Engineer: The target is the HI0074 family nucleotidyltransferase substrate-binding subunit from Endozoicomonas.

Target sequence: MTLDTTGITQALTPLNNALELLDETASDNERLRLALQDSVVQRFEYTYEMSWKLMKRWISDNVSPEDSEPGWSRRELYRLAAKTGLIAEPKRWFAYHEARNVSSHTYHKASAAKVMAVVREFATDTACLVQVINEQEPS

Starting minibinder: SSPETRRLEREVKPVIEELMDLARRAIRRPDLKTPASKALIKRGFRVVMKSERKGVTNAQRRAIIAEGRAVIAELRAALA

Predicted starting complex, target first:
């Protein structure tokens, strides 16, 4: 079965656009900056869920065909993804997972700050993940 | 740990390192996407995962070494 990366690629575009707009927004335009940060958090959450599910599918297809491995915690998934060359650094993905958990359990600016601290690395790492998967698929 | 265990652990390590290198190289090759090639690559990663489980016995280490070497030989041929 061929993995489809179209959805996650399409999710990365509006995430990167929101980050670009935020970078272009004057520091004193607090209302617009807060709205853009909310957009970034929402895009991060959506894209993050797609990214780890894509990794899980890839691991099942290429590493272990028995897909009900009960010991596969999210951390174990990222260690396997790094070991197999799918991602570079599992510790960064641990941080993305933590940011996702905080954003889902709170509505405060503190959760937005946690996401904003990692989201640019996340976007880069996710683009690299897509590239690695696409390089392995015949065109 | 016993001298036999230490010897087997030293022997397992280079087998797993080579197996992982070859399997990573093979998975990136577009020409190795046939069902047979995919199955071979999965065998390789399965051996790697077995070596990382807790409570691995010396009998299991010997099996890992033997299967790992067999998969290495097949991967080398496929990558040639």
């Amino acid at each position: 079965m061929t993995l489809d990366t179209t959805g996650i690629t399409q999710a990365l575009t509006p995430l990167n656009n929101a980050l670009e707009l935020l970078d272009e927004t004057a520091s004193d335009n607090e209302r617009l900056r807060l709205a853009l940060q909310d957009s970034v958090v929402q895009r991060f959450e959506y894209t993050y869920e797609m990214s780890w599910k894509l990794m899980k599918r890839w691991i099942s297809d290429n590493v272990s065909p028995e897909d009900s491995e009960p010991g596969w915690s999210r951390r174990e998934l990222y260690r396997l993804a790094a070991k197999t060359g799918l991602i570079a650094e599992p510790k960064r993905w641990f941080a993305y997972h933590e940011a996702r958990n905080v954003s889902s359990h709170t509505y405060h600016k503190a959760s937005a700050a946690k996401v904003m601290a990692v989201v640019r690395e996340f976007a880069t790492d996710t683009a690299c993940l897509v590239q690695v998967i696409n390089e392995q698929e015949p065109s | 740990s016993s001298p036999e265990t230490r010897r087997l652990e030293r022997e397992v390590k280079p087998v797993i390192e080579e197996l992982m290198d070859l399997a990573r190289r093979a998975i990136r090759r577009p020409d190795l996407k046939t069902p047979a090639s995919k199955a071979l690559i999965k065998r390789g990663f399965r051996v790697v995962m077995k070596s990382e489980r807790k409570g691995v016995t010396n009998a299991q280490r010997r099996a890992i070494i033997a299967e790992g070497r067999a998969v290495i030989a097949e991967l080398r041929a496929a990558l040639a």

Analyst: Every structure and binding outcome here is a prediction, with no measurement behind it.

Engineer: What happens with I27F, R28L and F45Y in the binder?

Analyst: Computed binding goes down. In the starting design, our reference, I27 rests against target W58 and N62, and F45 against target V63 and T84. R28 hydrogen-bonds to the target's G85 backbone and forms a salt bridge with its E135, neither of which a leucine side chain can do. The mutant has no reliable placement, and the three effects cannot be separated.

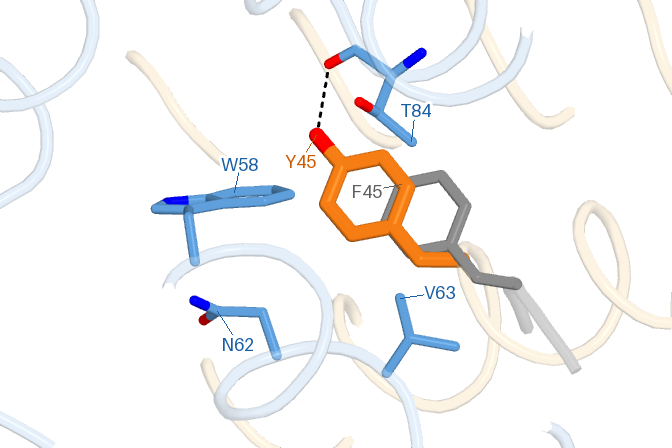
F45Y beside target W58, N62, V63 and T84, with the old side chain gray, the new one orange and target residues blue. Throughout, dashed lines are the polar contacts of just the one model drawn; the discussion ignores those that don't recur across predictions.

Engineer: And P30N, in the binder's loop?

Analyst: It is predicted to bind worse. P30 only grazes target E135, yet with asparagine the docking becomes uncertain. Proline's rigidity may help shape the loop.

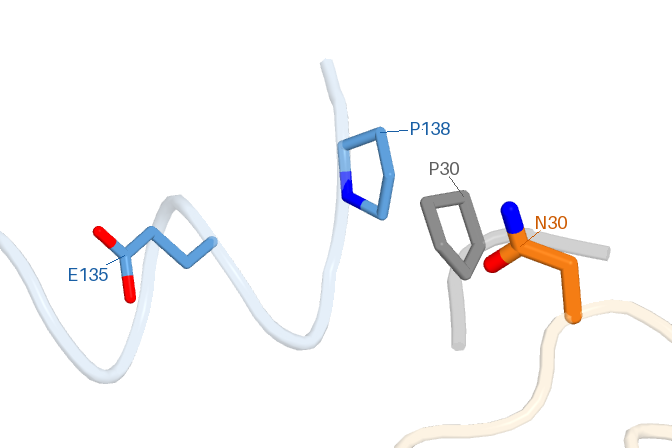
P30N with target E135 and P138.

Engineer: What about F45W, in the second helix?

Analyst: The modelled interface improves greatly, making this the reference. Tryptophan keeps the contacts with target V63 and T84 and also reaches target K83. Its broader ring probably covers this patch more fully. That apparently outweighs what the binder loses: R24's hydrogen bond to the target's A82 backbone, M49's contact with target L80, and E52's packing against target K83, although that salt bridge survives.

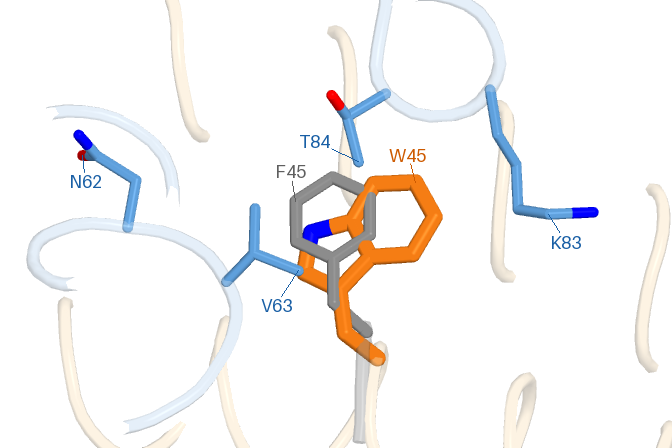
F45W with target N62, V63, K83 and T84.

Engineer: Suppose we combine M49Y, E52R and A59E.

Analyst: Computed binding drops sharply, and no dependable pose emerges. Binder M49 only brushes target V63 and S64, while A59, in the third helix, has no regular partner. E52R puts a positive charge where glutamate pairs with target K83, so repulsion is a plausible cause, though not an isolated one.

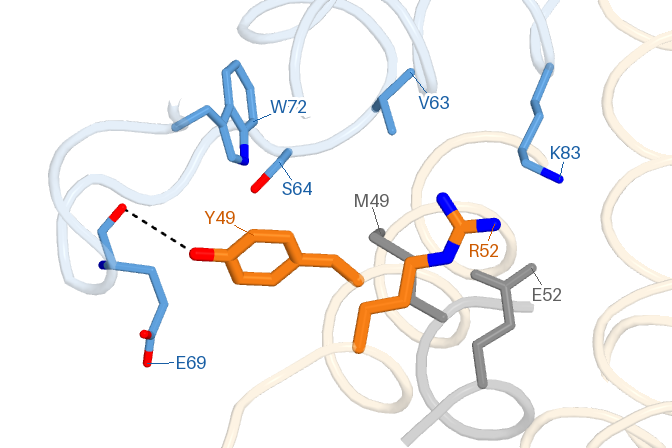
M49Y and E52R with target V63, S64, E69, W72 and K83.

Engineer: What does Q60E do in the binder's third helix?

Analyst: Predicted binding is about the same, and the reference stays. Neither side chain engages the target consistently, so the added charge has no evident partner.

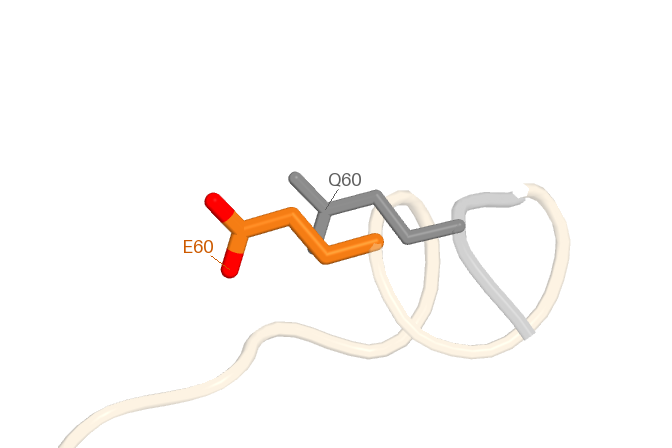
Q60E, with no target residue near enough to draw.

Engineer: How about K13R, in the first helix?

Analyst: The modelled interface is essentially level, so it is not kept. Both residues are positive and neither holds on to the target. Binder R46 and M49 gain contacts with target P65, without apparent benefit.

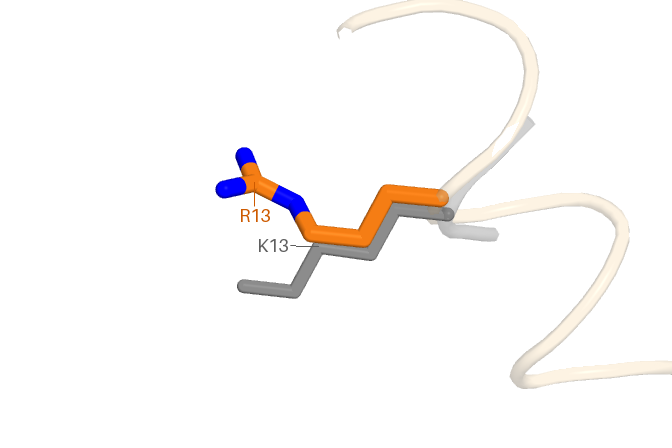
K13R, with no target residue within drawing range.

Engineer: And R24S, further along that helix?

Analyst: This mutant is predicted to bind much worse. Binder R24 hydrogen-bonds to the target's K83 backbone and lies against its T84. Serine is probably too short for either, and the complex no longer settles convincingly.

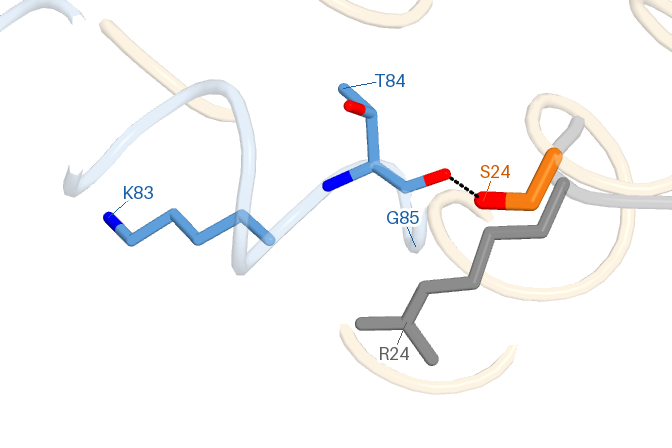
R24S with target K83, T84 and G85.

Engineer: What comes of I27T, W45I and E52N?

Analyst: The modelled interface deteriorates badly, leaving no trustworthy pose. Threonine offers less nonpolar surface to target W58 and N62, isoleucine lacks the broad ring that spans target V63, K83 and T84, and asparagine has no charge to pair with K83. Any or all could matter.

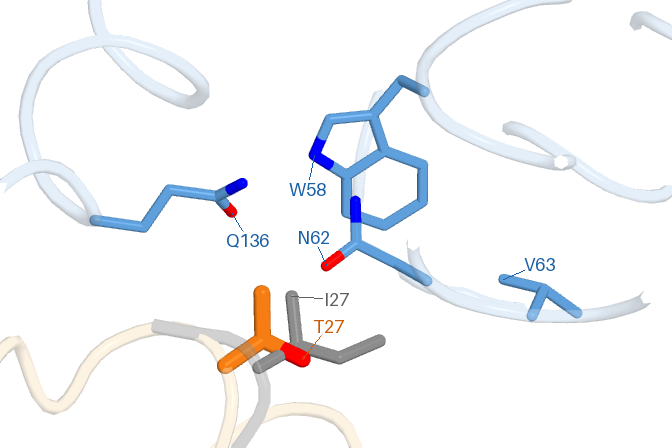
I27T, laid onto the earlier design's pose, with target W58, N62, V63 and Q136.

Engineer: What about V48A, in the second helix?

Analyst: Computed binding falls steeply. Binder V48 only skims target K83, so contacts hardly explain why the alanine mutant loses a clear placement. Valine may support the neighboring W45 or the binder's own helix packing.

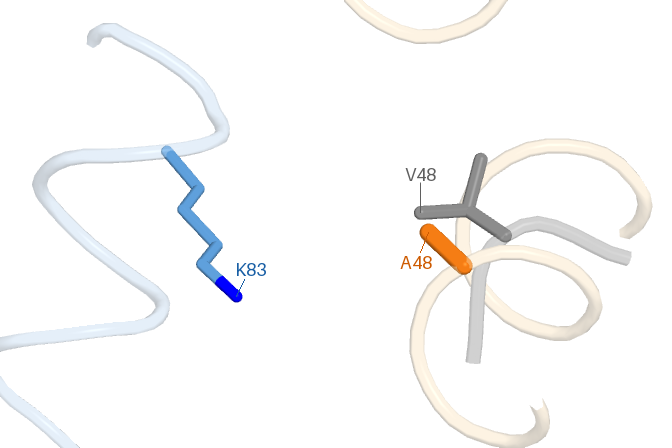
V48A with target K83.

Engineer: How do K42E and E52R fare together?

Analyst: The pair is predicted to bind far worse, with the docking unresolved. Binder K42 donates a hydrogen bond to the target's S60 backbone and lies along its N62 and V63. Glutamate cannot donate that bond and may repel nearby target D61. E52R again sets like charges together at target K83, so either reversal could be responsible.

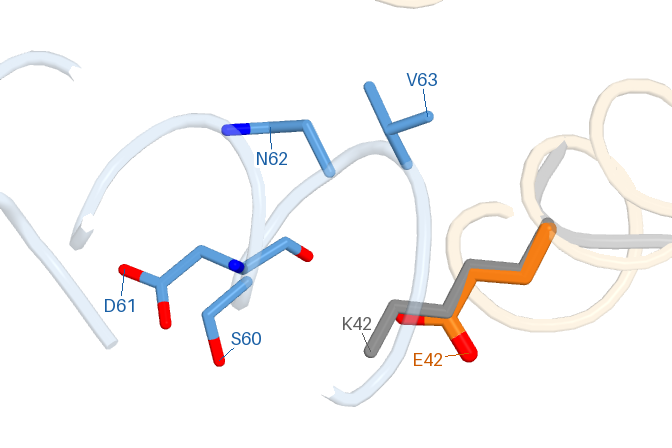
K42E, laid onto the earlier design's pose, with target S60, D61, N62 and V63.

Engineer: And R28M, K33I and K42F?

Analyst: Computed binding goes down a long way, and no credible pose remains. In the reference, R28 bonds with target G85 and E135, K33 leans on target Q136, and K42 bonds with the target's S60 backbone. All three become nonpolar, which probably suits these polar partners poorly, though their individual shares are unknown.

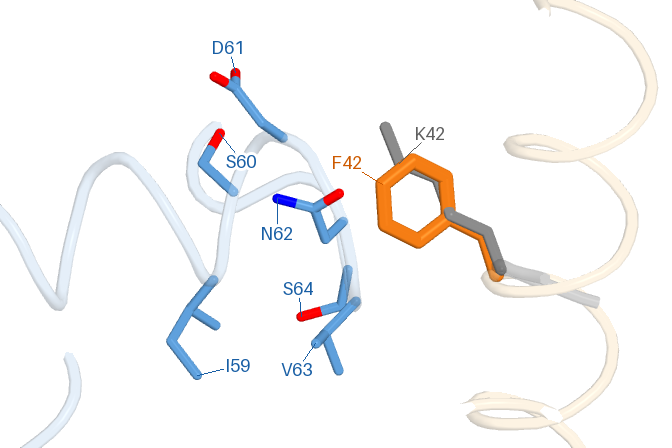
K42F, laid onto the earlier design's pose, with target S60, D61, N62 and V63.

Engineer: What about M49F with Q60E?

Analyst: The modelled interface improves, and both enter the reference. Where methionine only brushes target V63 and S64, phenylalanine nestles against target V63, L80 and K83, a largely nonpolar surface suited to a ring. Binder K33 also gains target P138, and binder K42 gains target S64. Binder E60 still has no partner and made no difference alone, so M49F probably supplies the gain.

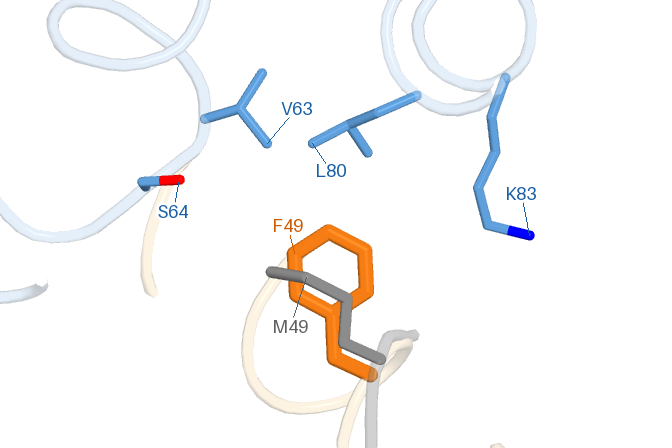
M49F with target V63, S64, L80 and K83.

Engineer: What follows from R24D, R29N and R46I?

Analyst: Predicted binding is far worse, and the binder adopts a different pose. D24 loses arginine's hold on target K83 and T84, and N29 loses a light touch on target Q136. Position 46, previously unengaged, now grazes target L21 and L32. The loss of R24 is a likely contributor, given the serine result.

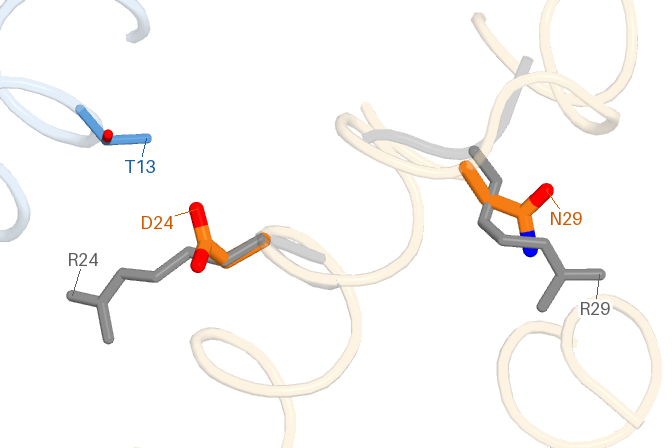
R24D and R29N, with the old binder laid onto the new pose, near target T13.

Engineer: And K33M alone, in the loop?

Analyst: Computed binding goes down. Lysine hydrogen-bonds to target N62 and contacts target Q136 and P138, whereas methionine keeps only Q136. Binder I27 gains a backbone hydrogen bond to Q136, but binder K42 loses target S64. Since the side chains are similar in length, lysine's charged tip seems to matter.

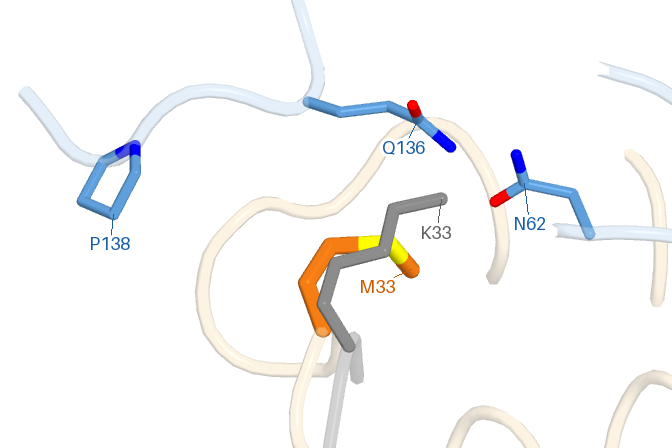
K33M with target N62, Q136 and P138.

Engineer: What do E17P, R25Q and S37N give?

Analyst: This mutant is predicted to bind better and becomes the reference. Positions 17 and 25 are in the binder's first helix and 37 in its second, and none contacts the target consistently before or after. Contacts therefore do not explain the gain, and no single replacement can take credit.

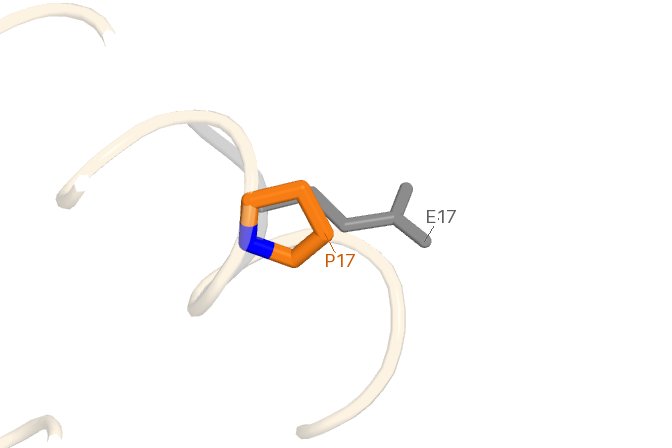
E17P, with no target residue close enough to show.

Engineer: How about K50A and I72M?

Analyst: Computed binding hardly moves, and neither is kept. These positions, in the binder's second and third helices, make no lasting target contact with the old or new side chains.

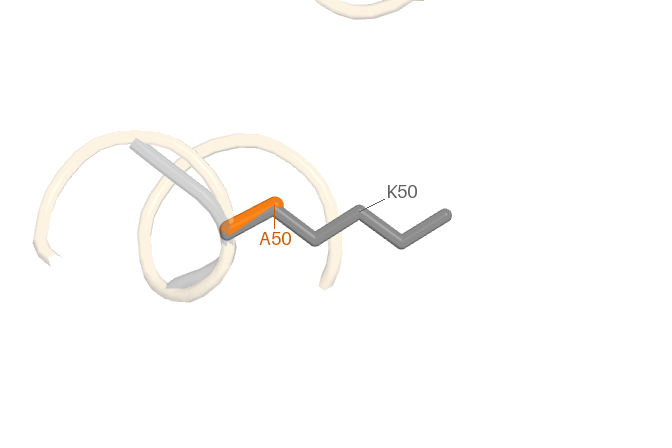
K50A, with no target residue near enough to appear.

Engineer: And P30K, I41L and E52F?

Analyst: The modelled interface deteriorates severely, with no reliable docking. In the reference, binder P30 sits against target Q136 and E137, I41 just reaches target N62, and E52 pairs with target K83. Losing the rigid proline or the salt bridge could each be costly.

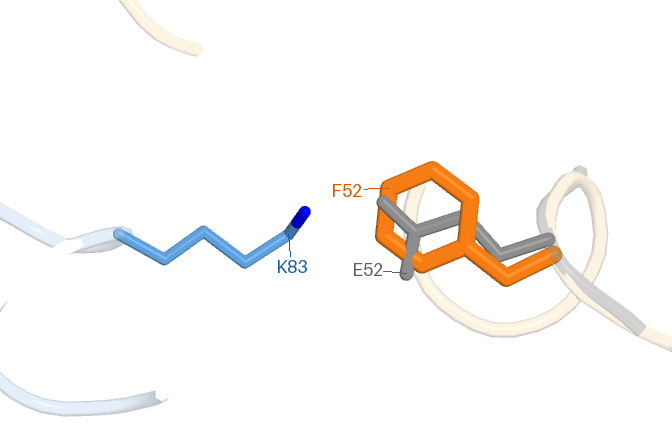
E52F, laid onto the earlier design's pose, with target K83.

Engineer: What does E52I do by itself?

Analyst: It is predicted to bind much worse, and its placement is uncertain. Isoleucine cannot form the salt bridge with target K83. This isolates position 52 and suggests that its negative charge matters, consistent with the combinations containing arginine, asparagine or phenylalanine there.

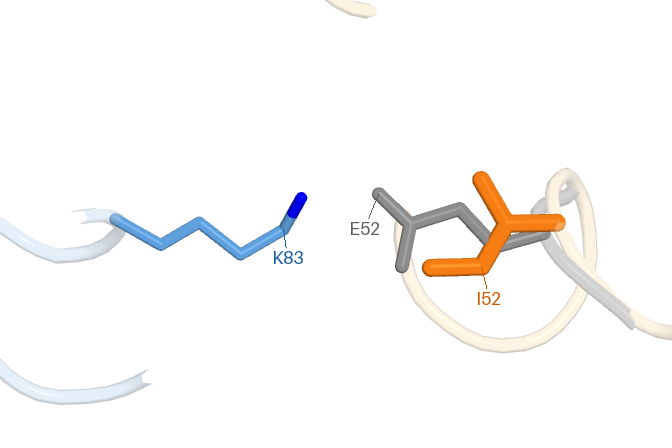
E52I, laid onto the earlier design's pose, with target K83.

Engineer: And P30E?

Analyst: Computed binding goes down heavily. Glutamate keeps target Q136 and adds a hydrogen bond to it, but loses proline's contact with target E137. Binder R28 gains a backbone hydrogen bond with E137, yet binder K33 loses target N62, Q136 and P138. As with asparagine, removing proline may disturb the loop, here at the expense of K33.

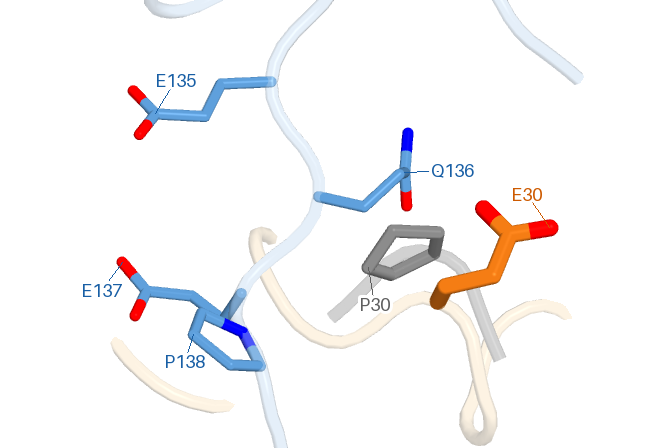
P30E with target E135, Q136, E137 and P138.

Engineer: Which design comes out best overall?

Analyst: The one carrying E17P, R25Q, S37N, F45W, M49F and Q60E. It is predicted to bind far better than the start, with a confidently modelled interface.

Final sequence: SSPETRRLEREVKPVIPELMDLARQAIRRPDLKTPANKALIKRGWRVVFKSERKGVTNAERRAIIAEGRAVIAELRAALA

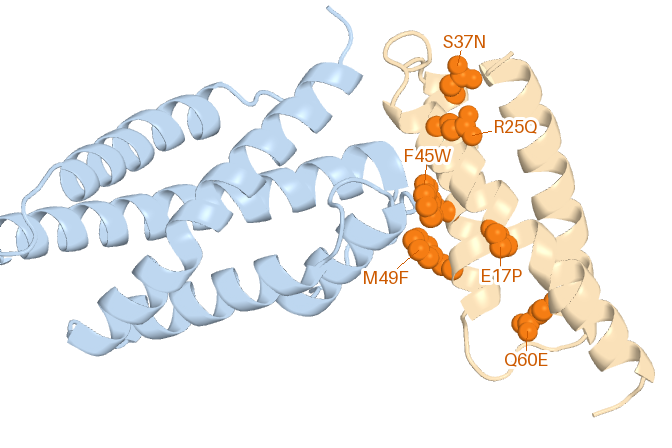
The whole final complex, with the target pale blue, the binder pale orange and side chains that differ from the start as orange spheres.

Engineer: So what does this target want from a binder?

Analyst: The predictions favor large aromatic side chains over its V63, L80, K83 and T84 patch, supplied by binder W45 and F49, with valine kept at 48. Target K83 is central: it also takes a salt bridge from binder E52, a backbone hydrogen bond from R24 and nonpolar contact from M20. In the loop, they favor proline at 30 against target Q136 and E137, and lysine at 33 to reach target N62.

Binder I27 against target W58, K38 paired with target D61, and K42 bonded to the target's S60 backbone complete the modelled interface, though none is tested alone. The predictions argue against shortening R24 or V48, removing the charge of E52 or K33, and replacing P30, even with a residue that adds a hydrogen bond.